# Editing a nanobody against a DUF1653 protein

The target is a DUF1653 domain-containing protein from Clostridiaceae. The binding site is a largely nonpolar patch of strands, bordered by loops that carry aromatic and charged residues.

Target sequence: MRDLKYPAIYKHFKNNYYAVMGVSNIQEDKNILNDSEVLQAFHTELNSTIDIYKKENLYFHLENYSRELVLYKALYDDKGIYARPIEMFLSEVDRGKYPEVKQEYRFELLKY

The binder is a 112-residue nanobody, which starts as: EVQLVESGGGLVQAGGSLRLSCVASGITVEGSILAWYRQPPGNERDWVATILGKIILYADSVKGRFTVSRDNAKNTLYLQMNSLEPEDTATYYCWDYKSSIWGQGTLVTVSS

A model of the two together, with the target as the first chain:
């Protein structure tokens, strides 16, 4: 599996750009997150908004769908923050569904 | 804590130029993914440009007219706006993708 880079800009295979802000790690003990700044993110697999807890430049979440969520935002609007399981963010384009797409990965790092 | 302070807005005639500044504290502009957005009166915020390192991306509506730059010694992000049109009238915000912090905005009014 590729390493995630952040902060970084990635290009989705549908030609939109996204800013990757970081990775949220699951936190099983809510009490450690007291006094955290709380952000809202849309969880792409749960189709619902979840809380992301920011403490000391680290991100945490409580929901138990995945251990690591990539936090990212579209460049083209300000509709909010997305949270996607890291293994899905780093996955390849489904060639059965998208045979015409030349991009290998669903999100590809925009390099200098 | 992250703070972003925009300045440089004002009234300008169509065809004119303005330079906006965004002074940052709590982050370093050199290593951050930063953006300019604008909010036209009565409308949603629109993306203008994003910078990360040497990568600069512009919305189609401003390409060739607007230029983003930074001064790392002053920890400041700039937006040089040339060939201004009435459609560029908006409150301009700078934004830090990682912290999700917005500045207070600076109003640009372009008269015909």
């Amino acid at each position: 599996m590729r390493d995630l880079k952040y902060p970084a800009i990635y290009k989705h295979f549908k030609n939109n750009y996204y800013a990757v802000m970081g990775v949220s790690n699951i936190q099983e003990d809510k009490n450690i997150l007291n006094d955290s700044e709380v952000l809202q993110a849309f969880h792409t697999e749960l189709n619902s908004t979840i809380d992301i807890y920011k403490k000391e430049n680290l991100y945490f979440h409580l929901e138990n769908y995945s251990r690591e969520l990539v936090l990212y935002k579209a460049l083209y609007d300000d509709k909010g923050i997305y949270a996607r399981p890291i293994e899905m963010f780093l996955s390849e384009v489904d060639r059965g569904k998208y045979p015409e797409v030349k991009q290998e990965y669903r999100f590809e790092l925009l390099k200098y | 804590e992250v703070q972003l302070v925009e300045s440089g807005g004002g009234l300008v005639q169509a065809g004119g130029s303005l330079r906006l500044s965004c002074v940052a504290s709590g982050i370093t502009v050199e290593g951050s993914i930063l953006a300019w957005y604008r909010q036209p009166p009565g409308n949603e915020r629109d993306w203008v440009a994003t910078i990360l390192g040497k990568i600069i991306l512009y919305a189609d509506s401003v390409k060739g007219r607007f230029t983003v730059s930074r001064d790392n010694a002053k920890n400041t992000l700039y937006l040089q706006m040339n060939s201004l049109e009435p459609e560029d009238t908006a409150t301009y915000y700078c934004w830090d993708y990682k912290s999700s912090i917005w500045g207070q905005g600076t109003l640009v009014t372009v008269s015909s």

Numbering is sequential along each chain and does not follow an antibody scheme. Every structure and binding effect here is computed by a prediction model, not measured. Each step edits the best design so far, called the baseline.

Step 1. T50M lengthens a CDR2 threonine that rests against the target's L75. The model expects binding to fall sharply and finds no reliable placement for the binder. Methionine may be too long for the space beside L75. T50 stays.

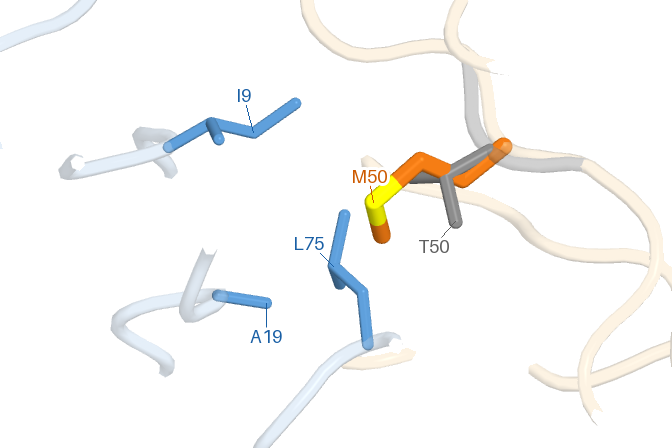
T50M laid onto the earlier pose, with the old side chain gray, the new one orange and target I9, A19 and L75 blue. The close-ups each come from a single predicted structure, whose polar contacts are dashed; the discussion ignores those that don't recur across predictions.

Step 2. S100H puts a ring on a CDR3 serine that only grazes the target's M21 and I81. What it does, in the prediction, is reduce binding. The histidine reaches target L39 and I81, while contacts shift elsewhere: binder W47 gains a hydrogen bond to the target's L75 backbone, and binder L52 replaces binder K54 against target Y112. Pressing a polar ring onto nonpolar side chains may cost more than it returns, and the edit is dropped.

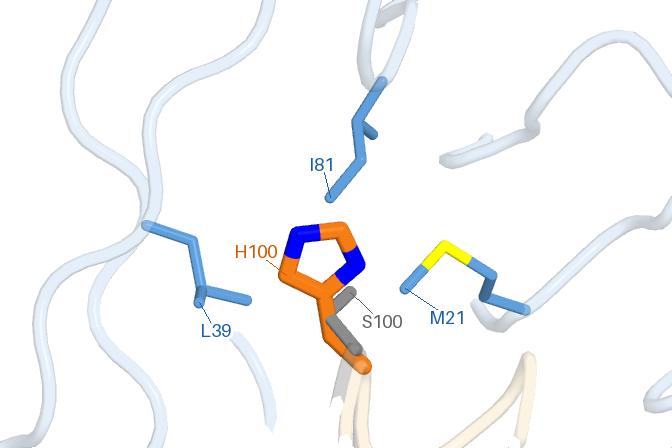
S100H with target M21, L39 and I81.

Step 3. L52H/S100D changes a CDR2 leucine lying against target A8 and I9, along with that same serine. Predicted binding stays about where it is. H52 keeps I9 but lets go of A8, and D100 forms a salt bridge with target K73. A small loss and a small gain may cancel, or neither may matter much. The baseline is unchanged.

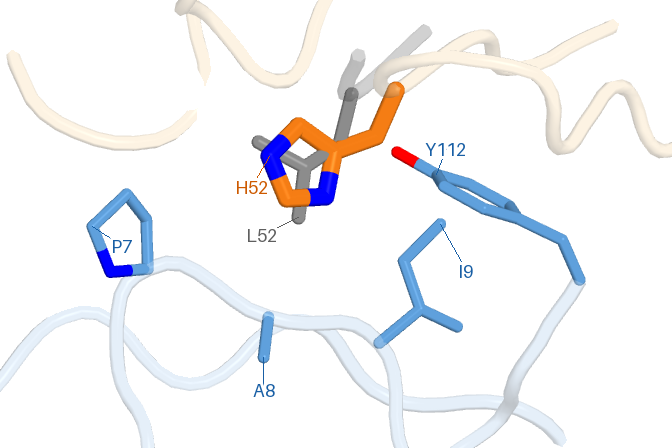
L52H with target P7, A8, I9 and Y112.

Step 4. Y97W enlarges a CDR3 tyrosine that sits against the target's A19, K73 and L75. Relative to the baseline, it seems to strongly disfavor the modelled complex. No trustworthy pose emerges, plausibly because the double ring does not fit this central spot. Y97 stays.

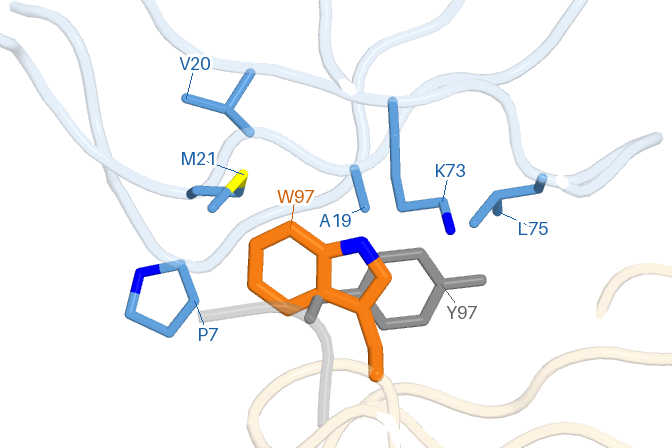
Y97W with target P7, A19, V20, M21, K73 and L75.

Step 5. I33D swaps a CDR1 isoleucine, in contact with target P7 and A19, for an acid. The model expects a steep fall in binding and cannot settle on a pose. A carboxylate here would probably shed water with no charged partner to compensate, so the baseline keeps I33.

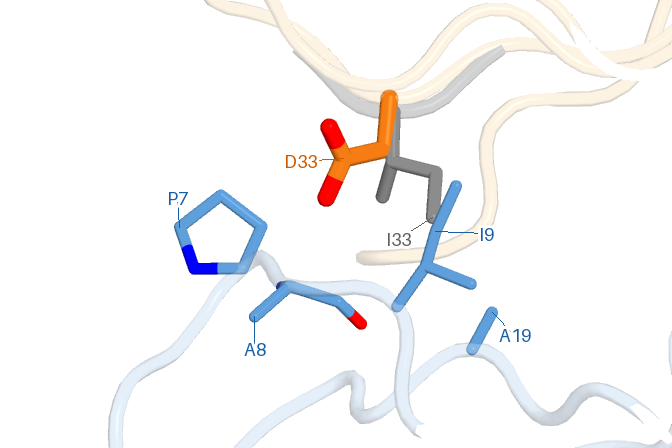
I33D laid onto the earlier pose, with target P7, A8, I9 and A19.

Step 6. I55M/Y97W changes a CDR2 isoleucine that touches target L110 and Y112, and again replaces the tyrosine over target A19, K73 and L75. What the pair does is cut predicted binding heavily, leaving the pose uncertain. Y97W does that alone, so we learn only that M55 does not rescue it. Neither edit is kept.

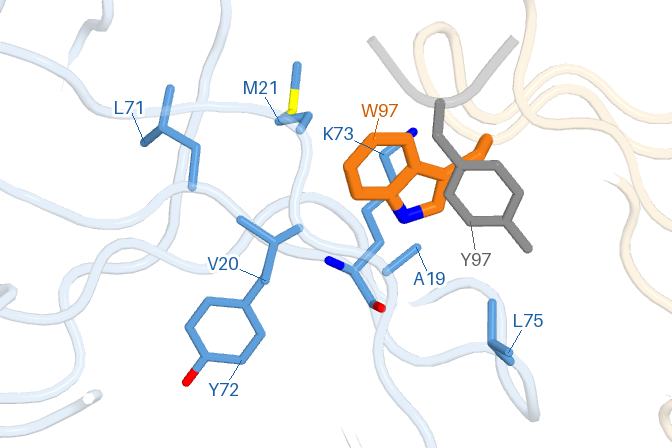
Y97W with nearby target residues including A19, M21, K73 and L75.

Step 7. L52F makes the leucine beside target A8 and I9 aromatic. Predicted binding goes down. F52 adds contacts with target P7 and Y112, but binder Y97 loses its hold on target K73. The extra bulk may shift the binder at the expense of its central packing. L52 stays.

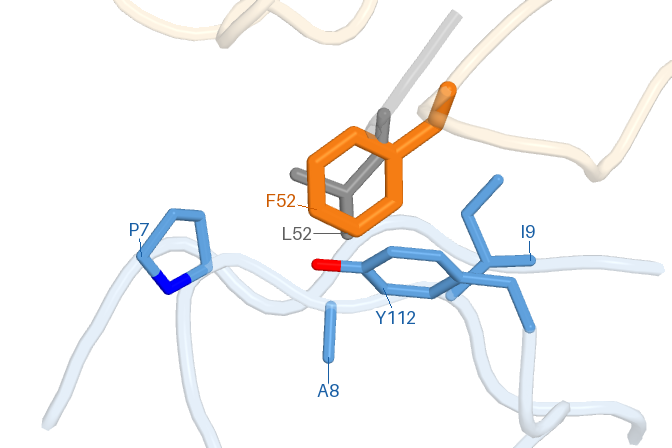
L52F with target P7, A8, I9 and Y112.

Step 8. G53Y/S99T edits a CDR2 glycine that brushes target Y112 and a CDR3 serine that brushes target K54. Relative to the baseline, the pair seems to leave modelled complex formation about the same. Y53 now leans on Y112, while T99 remains as marginal as the serine. Extra packing at this edge apparently adds little, and neither edit carries forward.

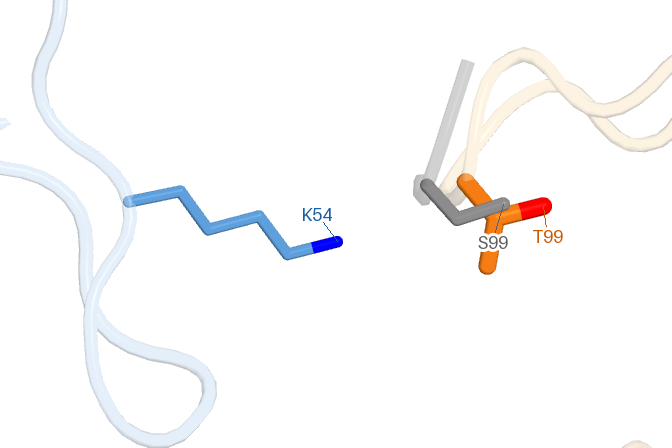
S99T with target K54.

Step 9. L52I/K98D reshapes the leucine on target A8 and I9 and reverses the charge of a CDR3 lysine that makes a backbone hydrogen bond to target Y59. The model expects binding to drop a long way and offers no dependable pose. Aspartate could disturb the CDR3 loop, or isoleucine's branching could fit poorly, but the effects cannot be separated. Both edits are discarded.

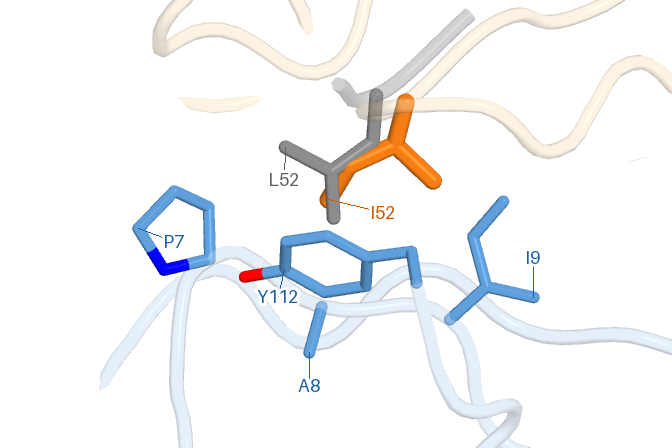
L52I with target P7, A8, I9 and Y112.

Step 10. Y97N/S100E replaces the tyrosine on target A19, K73 and L75 with a small amide, and the serine near target M21 and I81 with an acid. What this does is greatly reduce predicted binding. With no reliable pose, one guess is that these polar groups suit their nonpolar surroundings badly, though either edit could be responsible. The starting design remains the baseline.

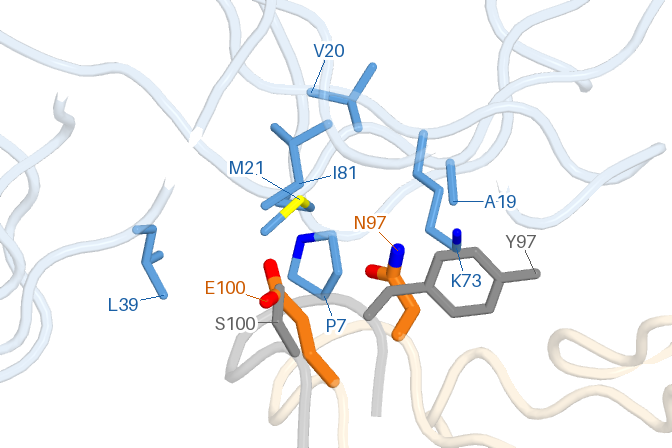
Y97N/S100E with target P7, A19, V20, M21, L39, K73 and I81.

Step 11. I33M/Y97A puts a longer, flexible chain in place of the isoleucine on target P7 and A19, and trims the tyrosine on target A19, K73 and L75 to a methyl group. Predicted binding goes up, making this the new baseline. M33 spans target P7, A8, I9 and A19, while A97 hardly meets the target. Binder W95 gains packing with target A19 and M21, and binder S99 gains a backbone hydrogen bond to target K54, although binder W102 leaves target D78. Removing the ring may let its neighbors settle closer, but neither edit can be credited alone.

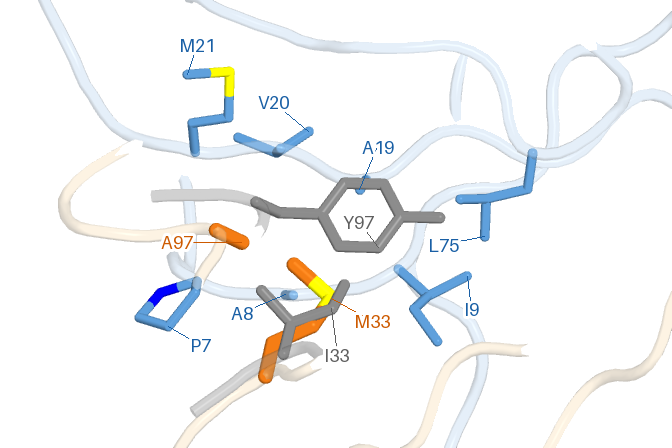
I33M/Y97A with target P7, A8, I9, A19, V20, M21 and L75.

Step 12. I55E/L57E places acids at two CDR2 positions, where I55 touches target L110 and Y112 and L57 touches target I9 and Y17. Against the new baseline, the pair is predicted to strongly disfavor the complex, and the pose becomes uncertain. The likely cause is trading nonpolar packing for neighboring negative charges. I55 and L57 stay.

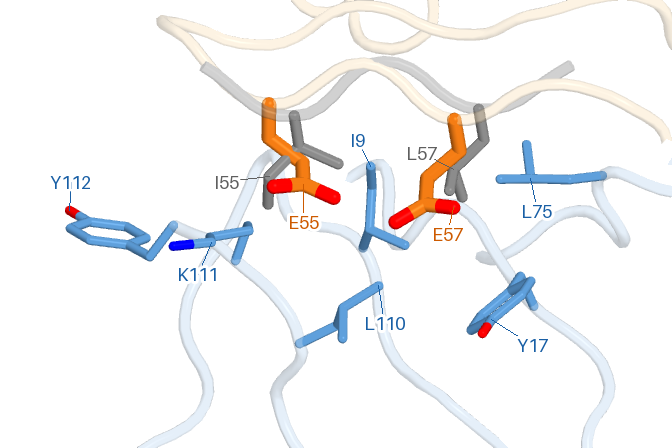
I55E/L57E with target I9, Y17, L75, L110, K111 and Y112.

Step 13. T50G/S99D removes the side chain resting on target L75 and puts an acid in place of the serine with a backbone hydrogen bond to target K54. The model expects much weaker binding and cannot place the binder reliably. Glycine may leave a cavity, or aspartate may unsettle CDR3. Neither is kept.

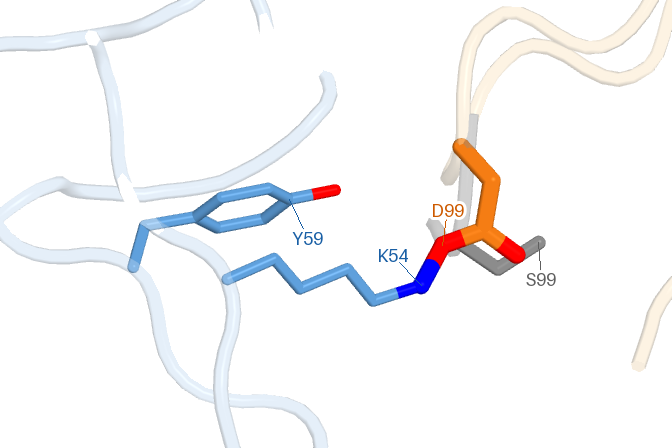
S99D with target K54 and Y59.

Step 14. M33L/A97F exchanges the methionine across target P7, A8, I9 and A19 for a branched chain, and restores a ring where alanine makes almost no contact. What the pair does is lower predicted binding substantially. F97 takes up target A19 and L75, while binder L33 and W95 both lose A19. Salt bridges from binder E44 to target K79 and from binder R45 to target D78 also vanish. New contacts, including a hydrogen bond from binder Y37 to target K73, do not make up the difference. The ring may be prying the binder out of its closer fit, though L33 could contribute. M33 and A97 stay.

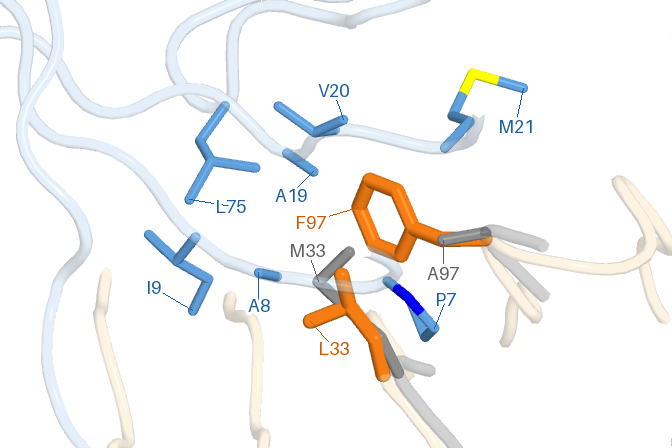
M33L/A97F with target P7, A8, I9, A19, V20, M21 and L75.

Step 15. L52H, this time alone, replaces a leucine that now rests only on target A8. Predicted binding goes up, and H52 joins the baseline. The histidine merely skims target P7, A8, I9 and Y112, so the contacts do not explain the gain. Both the background and the accompanying edit differ from step 3, which may be why the outcomes differ.

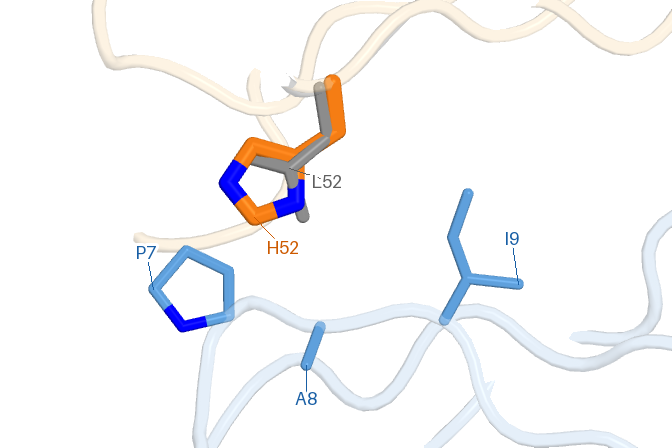
L52H with target P7, A8 and I9.

Step 16. T50V/S99T swaps a hydroxyl for a methyl on the threonine against target L75, and adds a methyl to the serine that makes backbone hydrogen bonds to target K54 and Y59. Relative to the baseline, the pair seems to favor the modelled complex, and both edits carry forward. V50 touches target I9 as well as L75, and T99 keeps the serine's bonds, while the binder's own K54 loses a backbone hydrogen bond to target Y112. A nonpolar group of threonine's size plausibly suits position 50, but V50 is not tested alone.

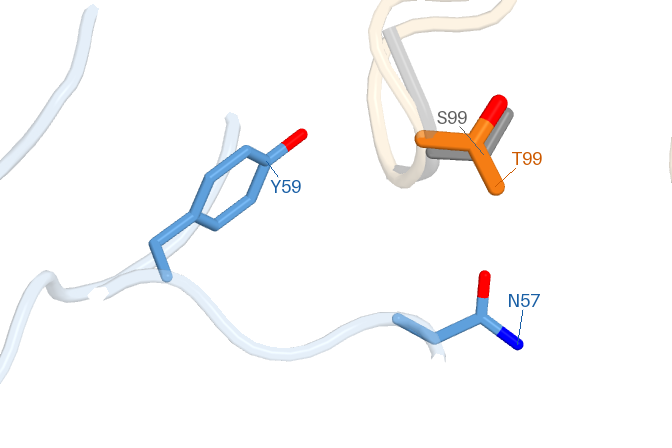
S99T with target N57 and Y59.

Step 17. V50D/I101V puts an acid where valine meets target I9 and L75, and shortens a CDR3 isoleucine that just reaches target K54. The model expects binding to fall sharply, with no convincing pose. A buried charge at position 50 is the likelier cause, though I101V cannot be cleared. Both are dropped.

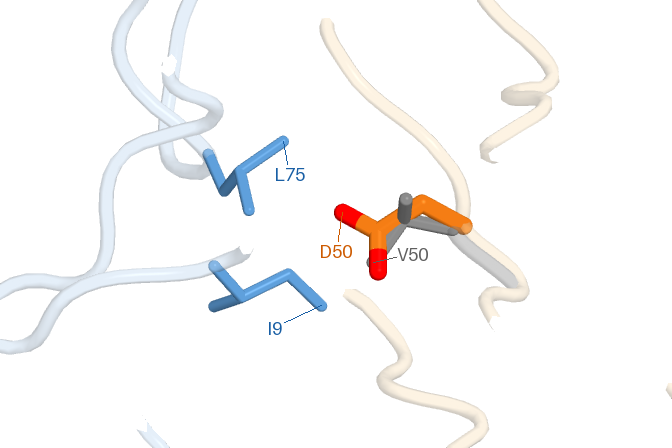
V50D laid onto the earlier pose, with target I9 and L75.

The best design is the baseline from step 16, which carries I33M/T50V/L52H/Y97A/S99T. It is predicted to bind far better than the start, and its interface is modelled with confidence.

Final sequence: EVQLVESGGGLVQAGGSLRLSCVASGITVEGSMLAWYRQPPGNERDWVAVIHGKIILYADSVKGRFTVSRDNAKNTLYLQMNSLEPEDTATYYCWDAKTSIWGQGTLVTVSS

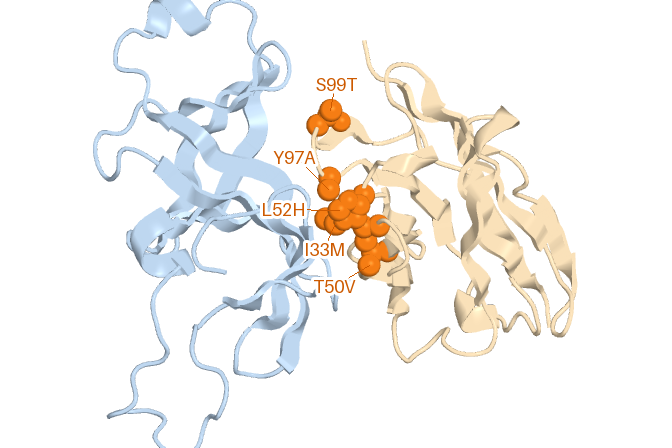
The final complex, with the target pale blue, the binder pale orange and side chains that differ from the start as orange spheres.

The predictions favor a closely fitted nonpolar center. Binder M33 covers target P7, A8, I9 and A19, V50 meets target I9 and L75, and W95 lies on target A19, M21 and K73. The best combination pairs a flexible nonpolar chain at 33 with a small residue at 97 and a compact one at 50. Around them, binder W47 covers target L75 and Y76, while I55 and L57 supply aliphatic packing against target L110, Y112, I9 and Y17.

Polar contacts are favored toward the rim. Binder E44 and R45 pair with target K79 and D78, and binder Y37 and W102 rest against target K73. Binder K98 and T99 make backbone hydrogen bonds to target Y59, with T99 also reaching target K54. The framework positions are never edited, so their roles rest on the modelled structure alone.

The predictions argue against aspartate at 33, methionine at 50, phenylalanine at 52, tryptophan at 97 and histidine at 100. Paired edits also cast doubt on acids at 50, 55, 57 and 98. Added contact is a poor guide by itself: at 52, the model prefers a lightly touching histidine to leucine, and leucine to a phenylalanine that reaches more of the target.